Engineer: The target is the catalytic domain of a dual specificity phosphatase from Ferrimonas.

Target sequence: MTHSDTLTPWWIIPGRLAGMRKPQTHELDTLAKSRFQAVVSLLENEDNHQLYHNWQLPYLWLPTEDGQTVSPQQLQQLEQFIDRFDGAVAIHCNDGRKRTVSAIAAYLIRKEHDFEQALKLASKGQPPIELDEPQLLSLLQIAKVVQ

Starting minibinder sequence: QRFDNAQEAIDEMERITAGAGNPAIRALLQIIVDRMKRDVATGAKPAEGDPEELRVIVQNFRNLQRAYQRLAAMQ

Modelled complex:
């Protein structure tokens, strides 16, 4: 993993949606200073749930297996959750790479971006990311239904 | 697999595209290849390129070709 030691969320939709790695306890202050209103965790475990609760930070848990992406039902939950806030929502898995990028791409496809554009936007400003075949298949299936 | 410059990565992506048996899949893959060619030609992507970055780009392209093939087989 080549992420910096400093938590640096990357903007997908400025002021509305960003990706990041799993924040550590001392990094919650960074989220507050960056005005994030809510967090989405894609981890299969409950890491940081108590931390988010103690900081009164709304969060959504969409457990996603490594190498997979969000299910259609989870994608609907993600869309509804983001819509609850006028400000910024941050999405993370452990390292902020494969699962986070694929979930964001799925979200963008639902917002009428084509498959290639969604992937480009989901990882813009990040080193190129190698998505797993099951993640790409899921994204193609989402794109086929919408477009 | 190591690529010393963007053109070597493009050549491999062309080989992958040509090896896809389904013409519809080849067309979709070619759109991506053509975009990379354009990005290199316009300077949006450096012609020399970083070998690790190029490796990831090509591997992701290969995974995508496989995903397209699986999607086609489900139909």
């Amino acid at each position: 993993m080549t992420h910096s030691d400093t938590l640096t969320p990357w903007w997908i939709i400025p002021g509305r949606l960003a990706g990041m790695r799993k924040p550590q306890t001392h990094e919650l202050d960074t989220l507050a200073k960056s005005r994030f209103q809510a967090v989405v965790s894609l981890l299969e475990n409950e890491d940081n749930h108590q931390l988010y609760h103690n900081w009164q930070l709304p969060y959504l848990w969409l457990p996603t297996e490594d190498g997979q992406t969000v299910s259609p039902q989870q994608l609907q939950q993600l869309e509804q959750f983001i819509d609850r806030f006028d400000g910024a929502v941050a999405i993370h898995c452990n390292d902020g790479r494969k699962r986070t990028v694929s979930a964001i791409a799925a979200y963008l496809i639902r917002k009428e971006h084509d498959f290639e554009q969604a992937l480009k936007l989901a990882s813009k400003g990040q080193p190129p990311i190698e998505l797993d075949e099951p993640q790409l298949l899921s994204l193609l299936q989402i794109a086929k239904v919408v477009q | 697999q190591r690529f010393d410059n963007a053109q070597e990565a493009i050549d491999e992506m062309e080989r992958i595209t040509a090896g896809a048996g389904n013409p519809a899949i080849r067309a979709l893959l070619q759109i991506i290849v053509d975009r990379m060619k354009r990005d290199v030609a316009t300077g949006a992507k450096p012609a020399e390129g970083d070998p690790e970055e190029l490796r990831v780009i090509v591997q992701n392209f290969r995974n995508l070709q496989r995903a397209y093939q699986r999607l086609a087989a489900m139909q």

Analyst: All the structures and outcomes here are computed predictions, with no experimental check behind them.

Engineer: The first mutant is R35S, in the binder's second helix. How does it compare with the start?

Analyst: Predicted binding is improved. Arg35 forms a salt bridge with the target's Glu116, whereas serine only grazes the target's Lys120. The contacts don't explain why giving up a charge pair helps, though a small side chain may fit more easily. R35S is carried forward in the running best.

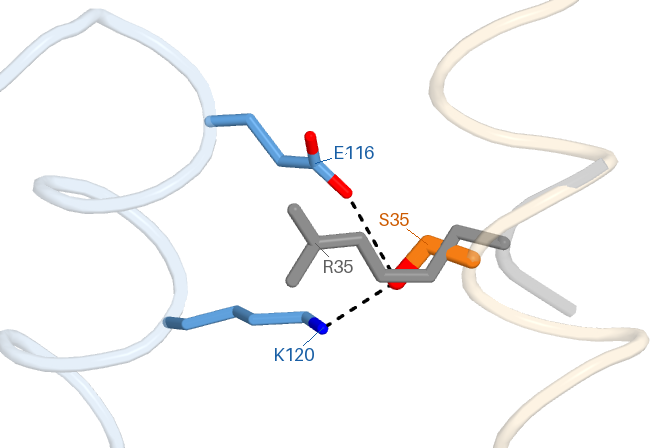
R35S, with the old side chain in gray, the new one in orange and target residues Glu116 and Lys120 in blue. Throughout, dashed lines are the polar contacts of just the one model drawn; the description keeps to bonds found in a majority of the models.

Engineer: What does A67T do in the third helix?

Analyst: The calculation strongly disfavors it. Ala67 rests against the target's Leu136 and Leu137, and with threonine the binder can no longer be placed reliably. A branched, partly polar side chain probably suits this hydrophobic spot less than a methyl group does.

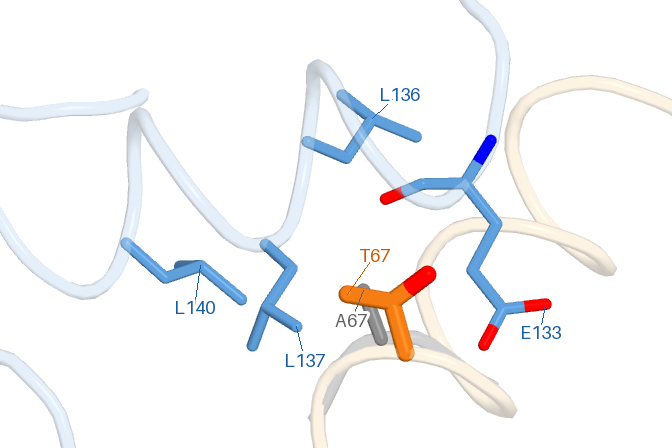
A67T laid onto the earlier design's pose, with target residues Glu133, Leu136, Leu137 and Leu140.

Engineer: And A67M, at the same position?

Analyst: It is also far inferior by the score, and again no dependable binding arrangement emerges. Methionine is hydrophobic and should suit the target's leucines chemically, so the likely problem shared with threonine is size. Ala67 stays.

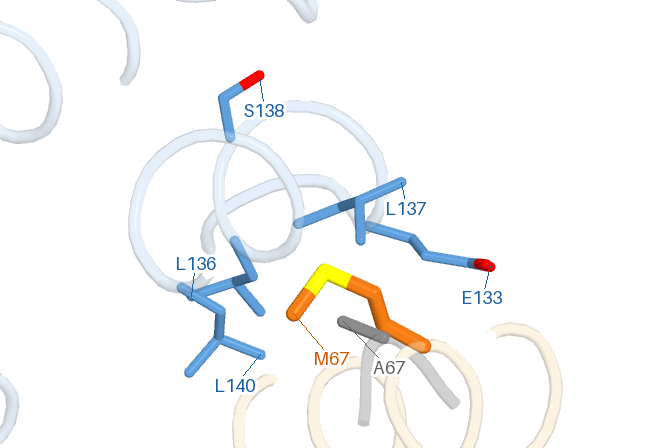
A67M laid onto the earlier design's pose, with target residues including Leu136, Leu137 and Leu140.

Engineer: How about R66A, one residue earlier?

Analyst: Predicted binding is greatly reduced. Alanine still lies against the target's Glu133, as arginine does, and the binder's Asn60 gains a hydrogen bond to the backbone of the target's Ile129. Those contacts don't account for the drop. Losing a positive charge beside an acidic residue is a possible cause.

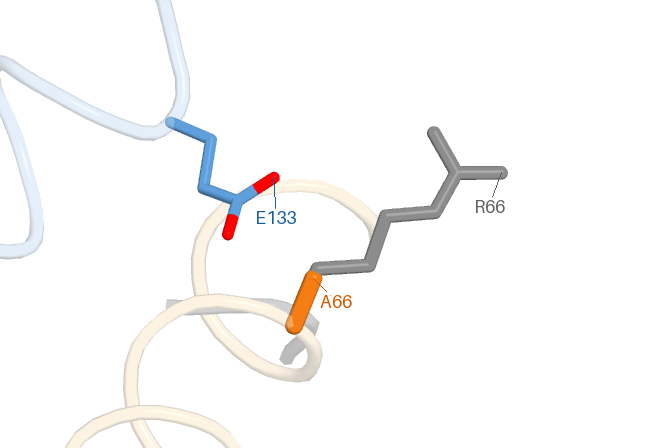
R66A beside the target's Glu133.

Engineer: A helical turn further along, what comes of R70K?

Analyst: Predicted binding is essentially unchanged. Like arginine, lysine makes a salt bridge with the target's Glu133 and leans on its Leu137. Both offer a long hydrocarbon stem with a positive tip, which seems to be enough. The running best keeps Arg70.

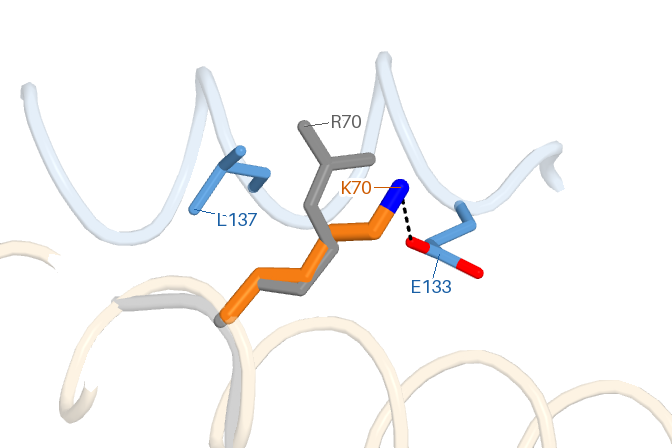
R70K with target residues Glu133 and Leu137.

Engineer: What about R55Y, near the beginning of the third helix?

Analyst: The modelled interface deteriorates sharply. In the running best, Arg55 only brushes the target's Glu130, and tyrosine finds no lasting contact. The substitution trades a charge for a bulky ring, but so small a change in contacts leaves the size of the loss unexplained.

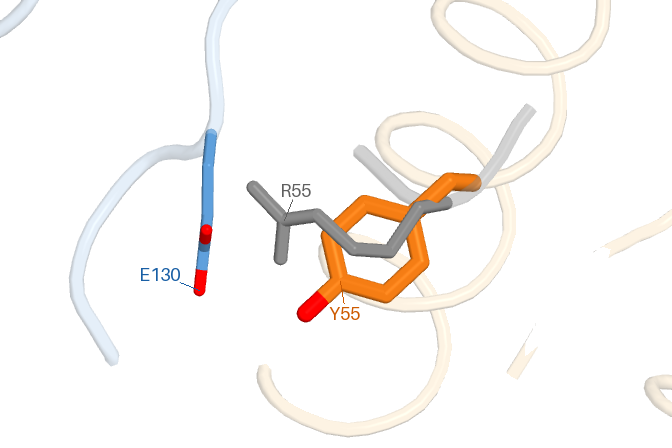
R55Y with the target's Glu130.

Engineer: Back at position 70, how does R70A fare?

Analyst: It is predicted to be harmful. Alanine hardly reaches the target's Glu133 and Leu137, so the salt bridge and the close packing both go. The binder's neighboring Leu71 also loses its contact with the target's Leu140. This fits a need for length and positive charge at position 70.

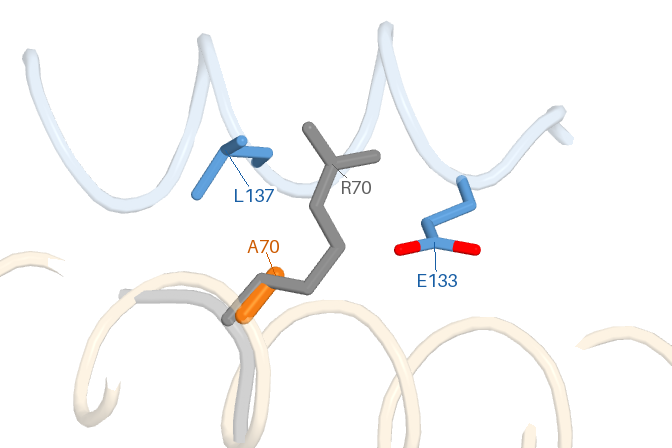
R70A with target residues Glu133 and Leu137.

Engineer: Next is N63R, in the middle of the third helix.

Analyst: That mutant is far inferior to the running best by the score. Asn63 hydrogen-bonds to the backbone of Leu131, in a target loop, and with arginine the binder's placement becomes uncertain. Hydrogen bonds depend on distance and angle, so the short amide probably fits where the much longer arginine cannot.

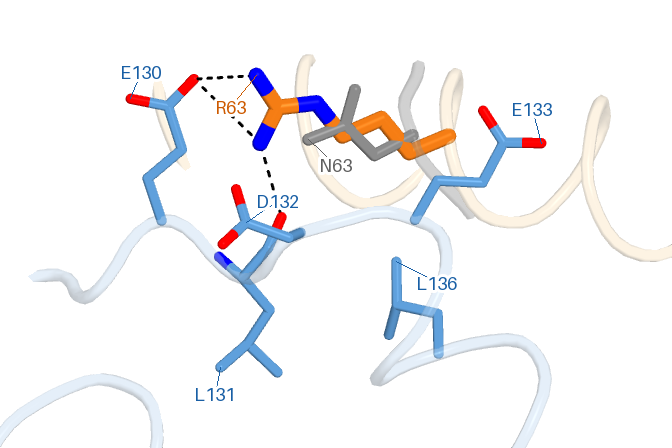
N63R with target residues Glu130, Leu131, Asp132, Glu133 and Leu136.

Engineer: What happens with Q75Y, at the binder's C-terminus?

Analyst: Predicted binding is reduced. Gln75 has no stable partner in the running best, while tyrosine settles against the target's Lys144. However, the binder's Leu71 comes away from the target's Leu140. A new contact at the end of the chain may be worth less than the packing it disturbs.

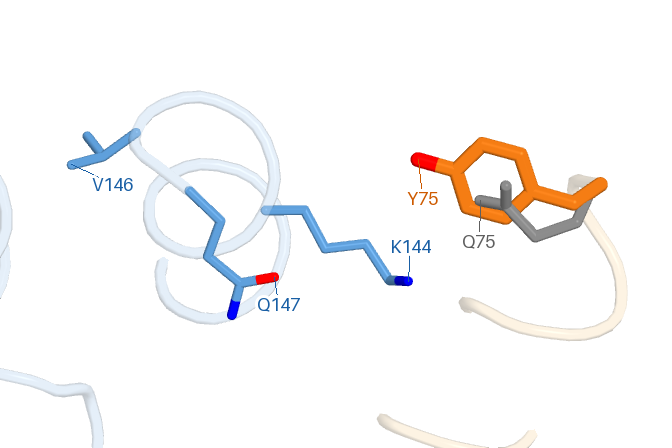
Q75Y with target residues Lys144, Val146 and Gln147.

Engineer: And D39E, in the second helix?

Analyst: It is predicted to be harmless, but no real gain. Asp39 just skims the target's Lys120, and glutamate, longer by a methylene group, forms a salt bridge with it. Meanwhile the contact between the binder's Leu71 and the target's Leu140 is lost, so the effects may cancel. The running best still carries only R35S.

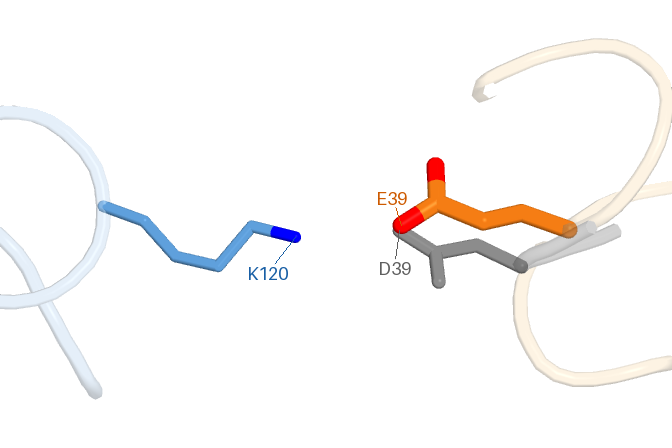
D39E with the target's Lys120.

Engineer: What does L71W do, late in the third helix?

Analyst: It is heavily disfavored by the calculation. Leu71 nestles against the target's Leu137 and Leu140, and the tryptophan mutant yields no trustworthy arrangement of the complex. The large, rigid indole is presumably too much for a space that leucine fits.

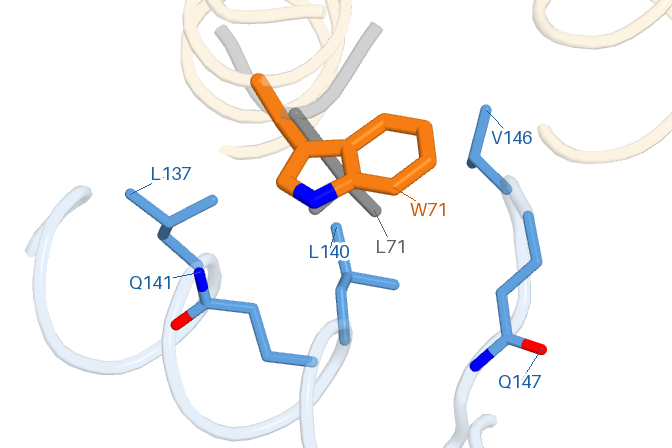
L71W laid onto the earlier design's pose, with target residues including Leu137, Leu140 and Gln141.

Engineer: Toward the other end of that helix, how does V56G compare?

Analyst: Predicted binding is much reduced. Val56 covers Pro128, Ile129 and Glu130 in the target's loop, and with glycine the binder has no well-defined position. Glycine removes the side chain that does this packing and also tends to loosen a helix. Either effect could contribute.

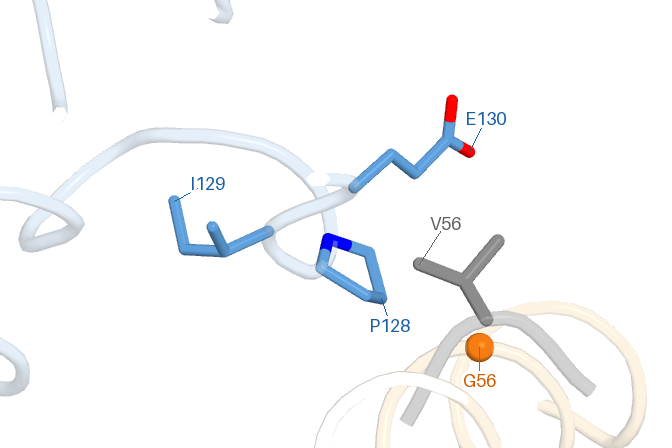
V56G with target residues Pro128, Ile129 and Glu130.

Engineer: What is the result for R70Q?

Analyst: The modelled interface deteriorates badly. Glutamine makes only glancing contact with the target's Glu133 and Leu137, although the binder's Asn60 gains a hydrogen bond to the backbone of the target's Ile129. Since lysine is tolerated and both neutral replacements are not, the positive charge appears to matter. The contacts don't show why glutamine fares worse than alanine.

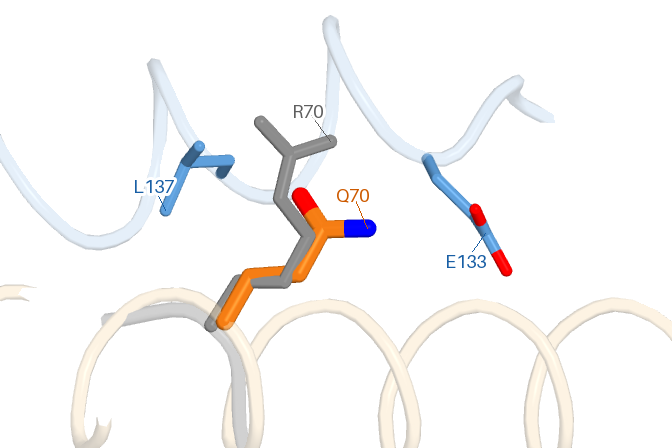
R70Q with target residues Glu133 and Leu137.

Engineer: In the second helix, what about I32F?

Analyst: Predicted binding is greatly improved. Ile32 scarcely meets the target's Glu116, but phenylalanine lies against Phe115, Glu116 and Leu119 on that target helix. The ring apparently reaches a hydrophobic patch that isoleucine cannot. The binder's Ile31 also gains packing against the target's Glu116, as does its Arg70 against Glu133. The running best becomes R35S/I32F.

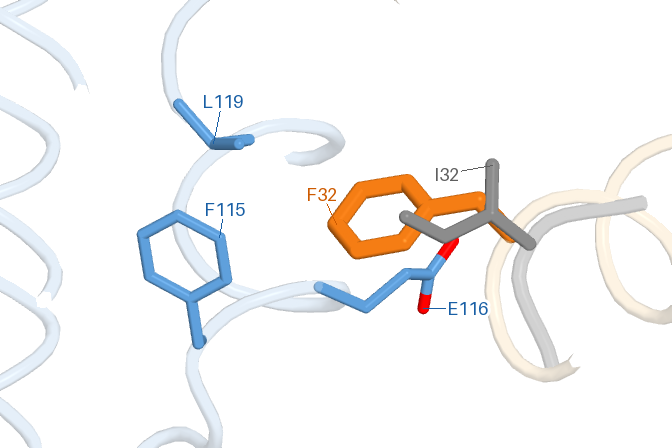
I32F with target residues Phe115, Glu116 and Leu119.

Engineer: On that background, what does Q75E do?

Analyst: The calculation has no real preference. Gln75 now lightly touches the target's Lys144, and glutamate holds no steady contact despite its complementary charge. The binder's Arg70 also loses its packing against the target's Glu133. The terminus may be too mobile to hold a salt bridge, and Gln75 stays.

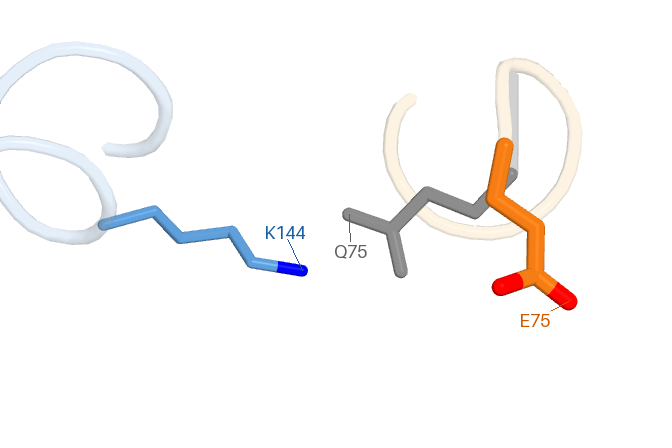
Q75E with the target's Lys144.

Engineer: How does Y68A fare, in the third helix?

Analyst: The modelled interface improves. Tyr68 sits against the target's Leu140, while alanine only grazes Leu140 and Val146. Other binder residues gain target contacts, though: Leu28 with Phe115, Leu64 with Leu140, and Leu71 with Gln141. Removing the ring plausibly lets the surrounding leucines settle closer. The running best is now R35S/I32F/Y68A.

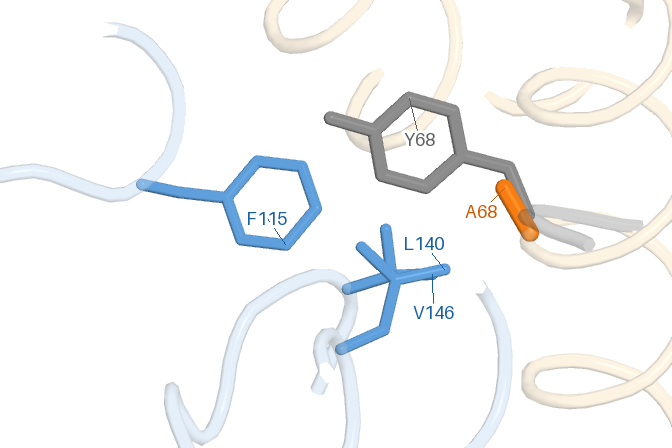
Y68A with target residues Phe115, Leu140 and Val146.

Engineer: What about N60G, two turns earlier?

Analyst: Predicted binding is about the same. Asn60 lies along the target's Ile129 and Glu130 and hydrogen-bonds to the backbone of its Leu131, whereas glycine has only faint contact with Glu130 and Leu136. The binder's Asn63 also loses a hydrogen bond to Glu130, and its Arg70 loses packing against the target's Leu137. Why these losses cost so little is unclear. Asn60 is retained.

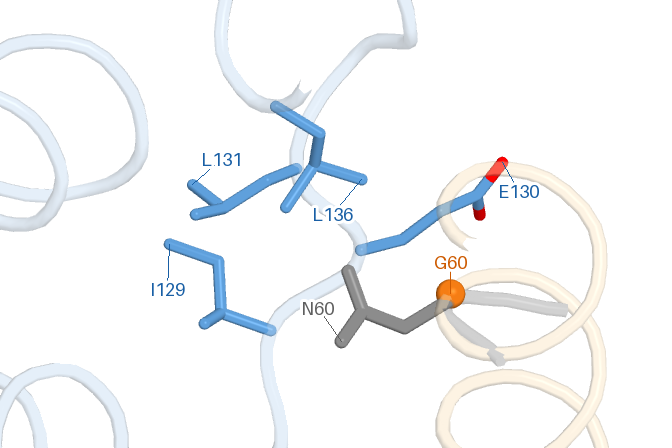
N60G with target residues Ile129, Glu130, Leu131 and Leu136.

Engineer: And R55H?

Analyst: It is predicted to be harmless, and the running best stays as it is. Arg55 has marginal contact with the target's Glu130, and histidine has none that persists. Histidine is mostly neutral, so lost charge alone is an unlikely explanation for the tyrosine result, although the two mutants have different backgrounds.

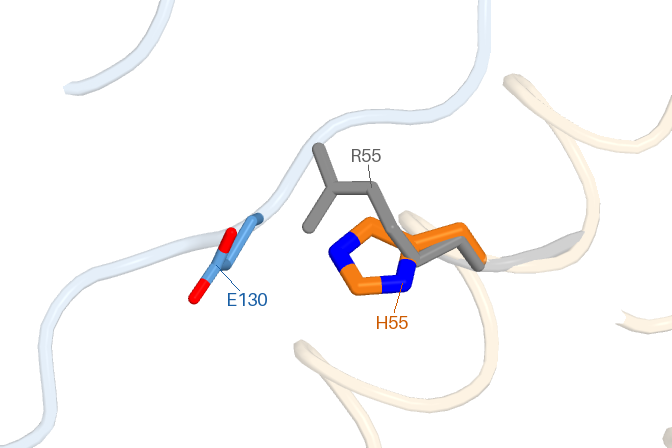
R55H with the target's Glu130.

Engineer: Which design is best overall?

Analyst: R35S/I32F/Y68A, which is far superior to the start by the score and has a confidently predicted interface.

Its sequence is: QRFDNAQEAIDEMERITAGAGNPAIRALLQIFVDSMKRDVATGAKPAEGDPEELRVIVQNFRNLQRAAQRLAAMQ

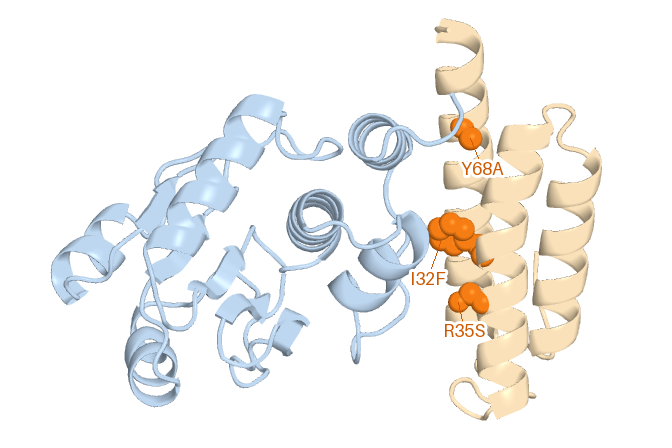
The final complex, with the target in pale blue, the binder in pale orange and the side chains of R35S/I32F/Y68A as orange spheres.

Engineer: So what does this target want from a binder?

Analyst: The predictions favor a third helix that fits closely against the target's Leu136, Leu137 and Leu140 and the loop from Pro128 to Leu131. On the binder, that means a tiny Ala67, leucines at 64 and 71, and alanine over tyrosine at 68. Along the loop, it means Val56 for packing and Asn63 for a hydrogen bond to the backbone. Beside the target's Glu133, positive side chains are preferred: arginine at 66, and arginine or lysine at 70.

On the binder's second helix, the predictions favor phenylalanine at 32 against the target's Phe115 and Leu119. They also favor a small, polar serine at 35, which in the final design hydrogen-bonds to the target's Glu116 and Lys120. Binder positions 39, 55, 60 and 75 tolerate some substitution without benefit.

They disfavor extra bulk at 63, 67 and 71, glycine at 56, neutral replacements at 66 and 70, and tyrosine at 55 or 75.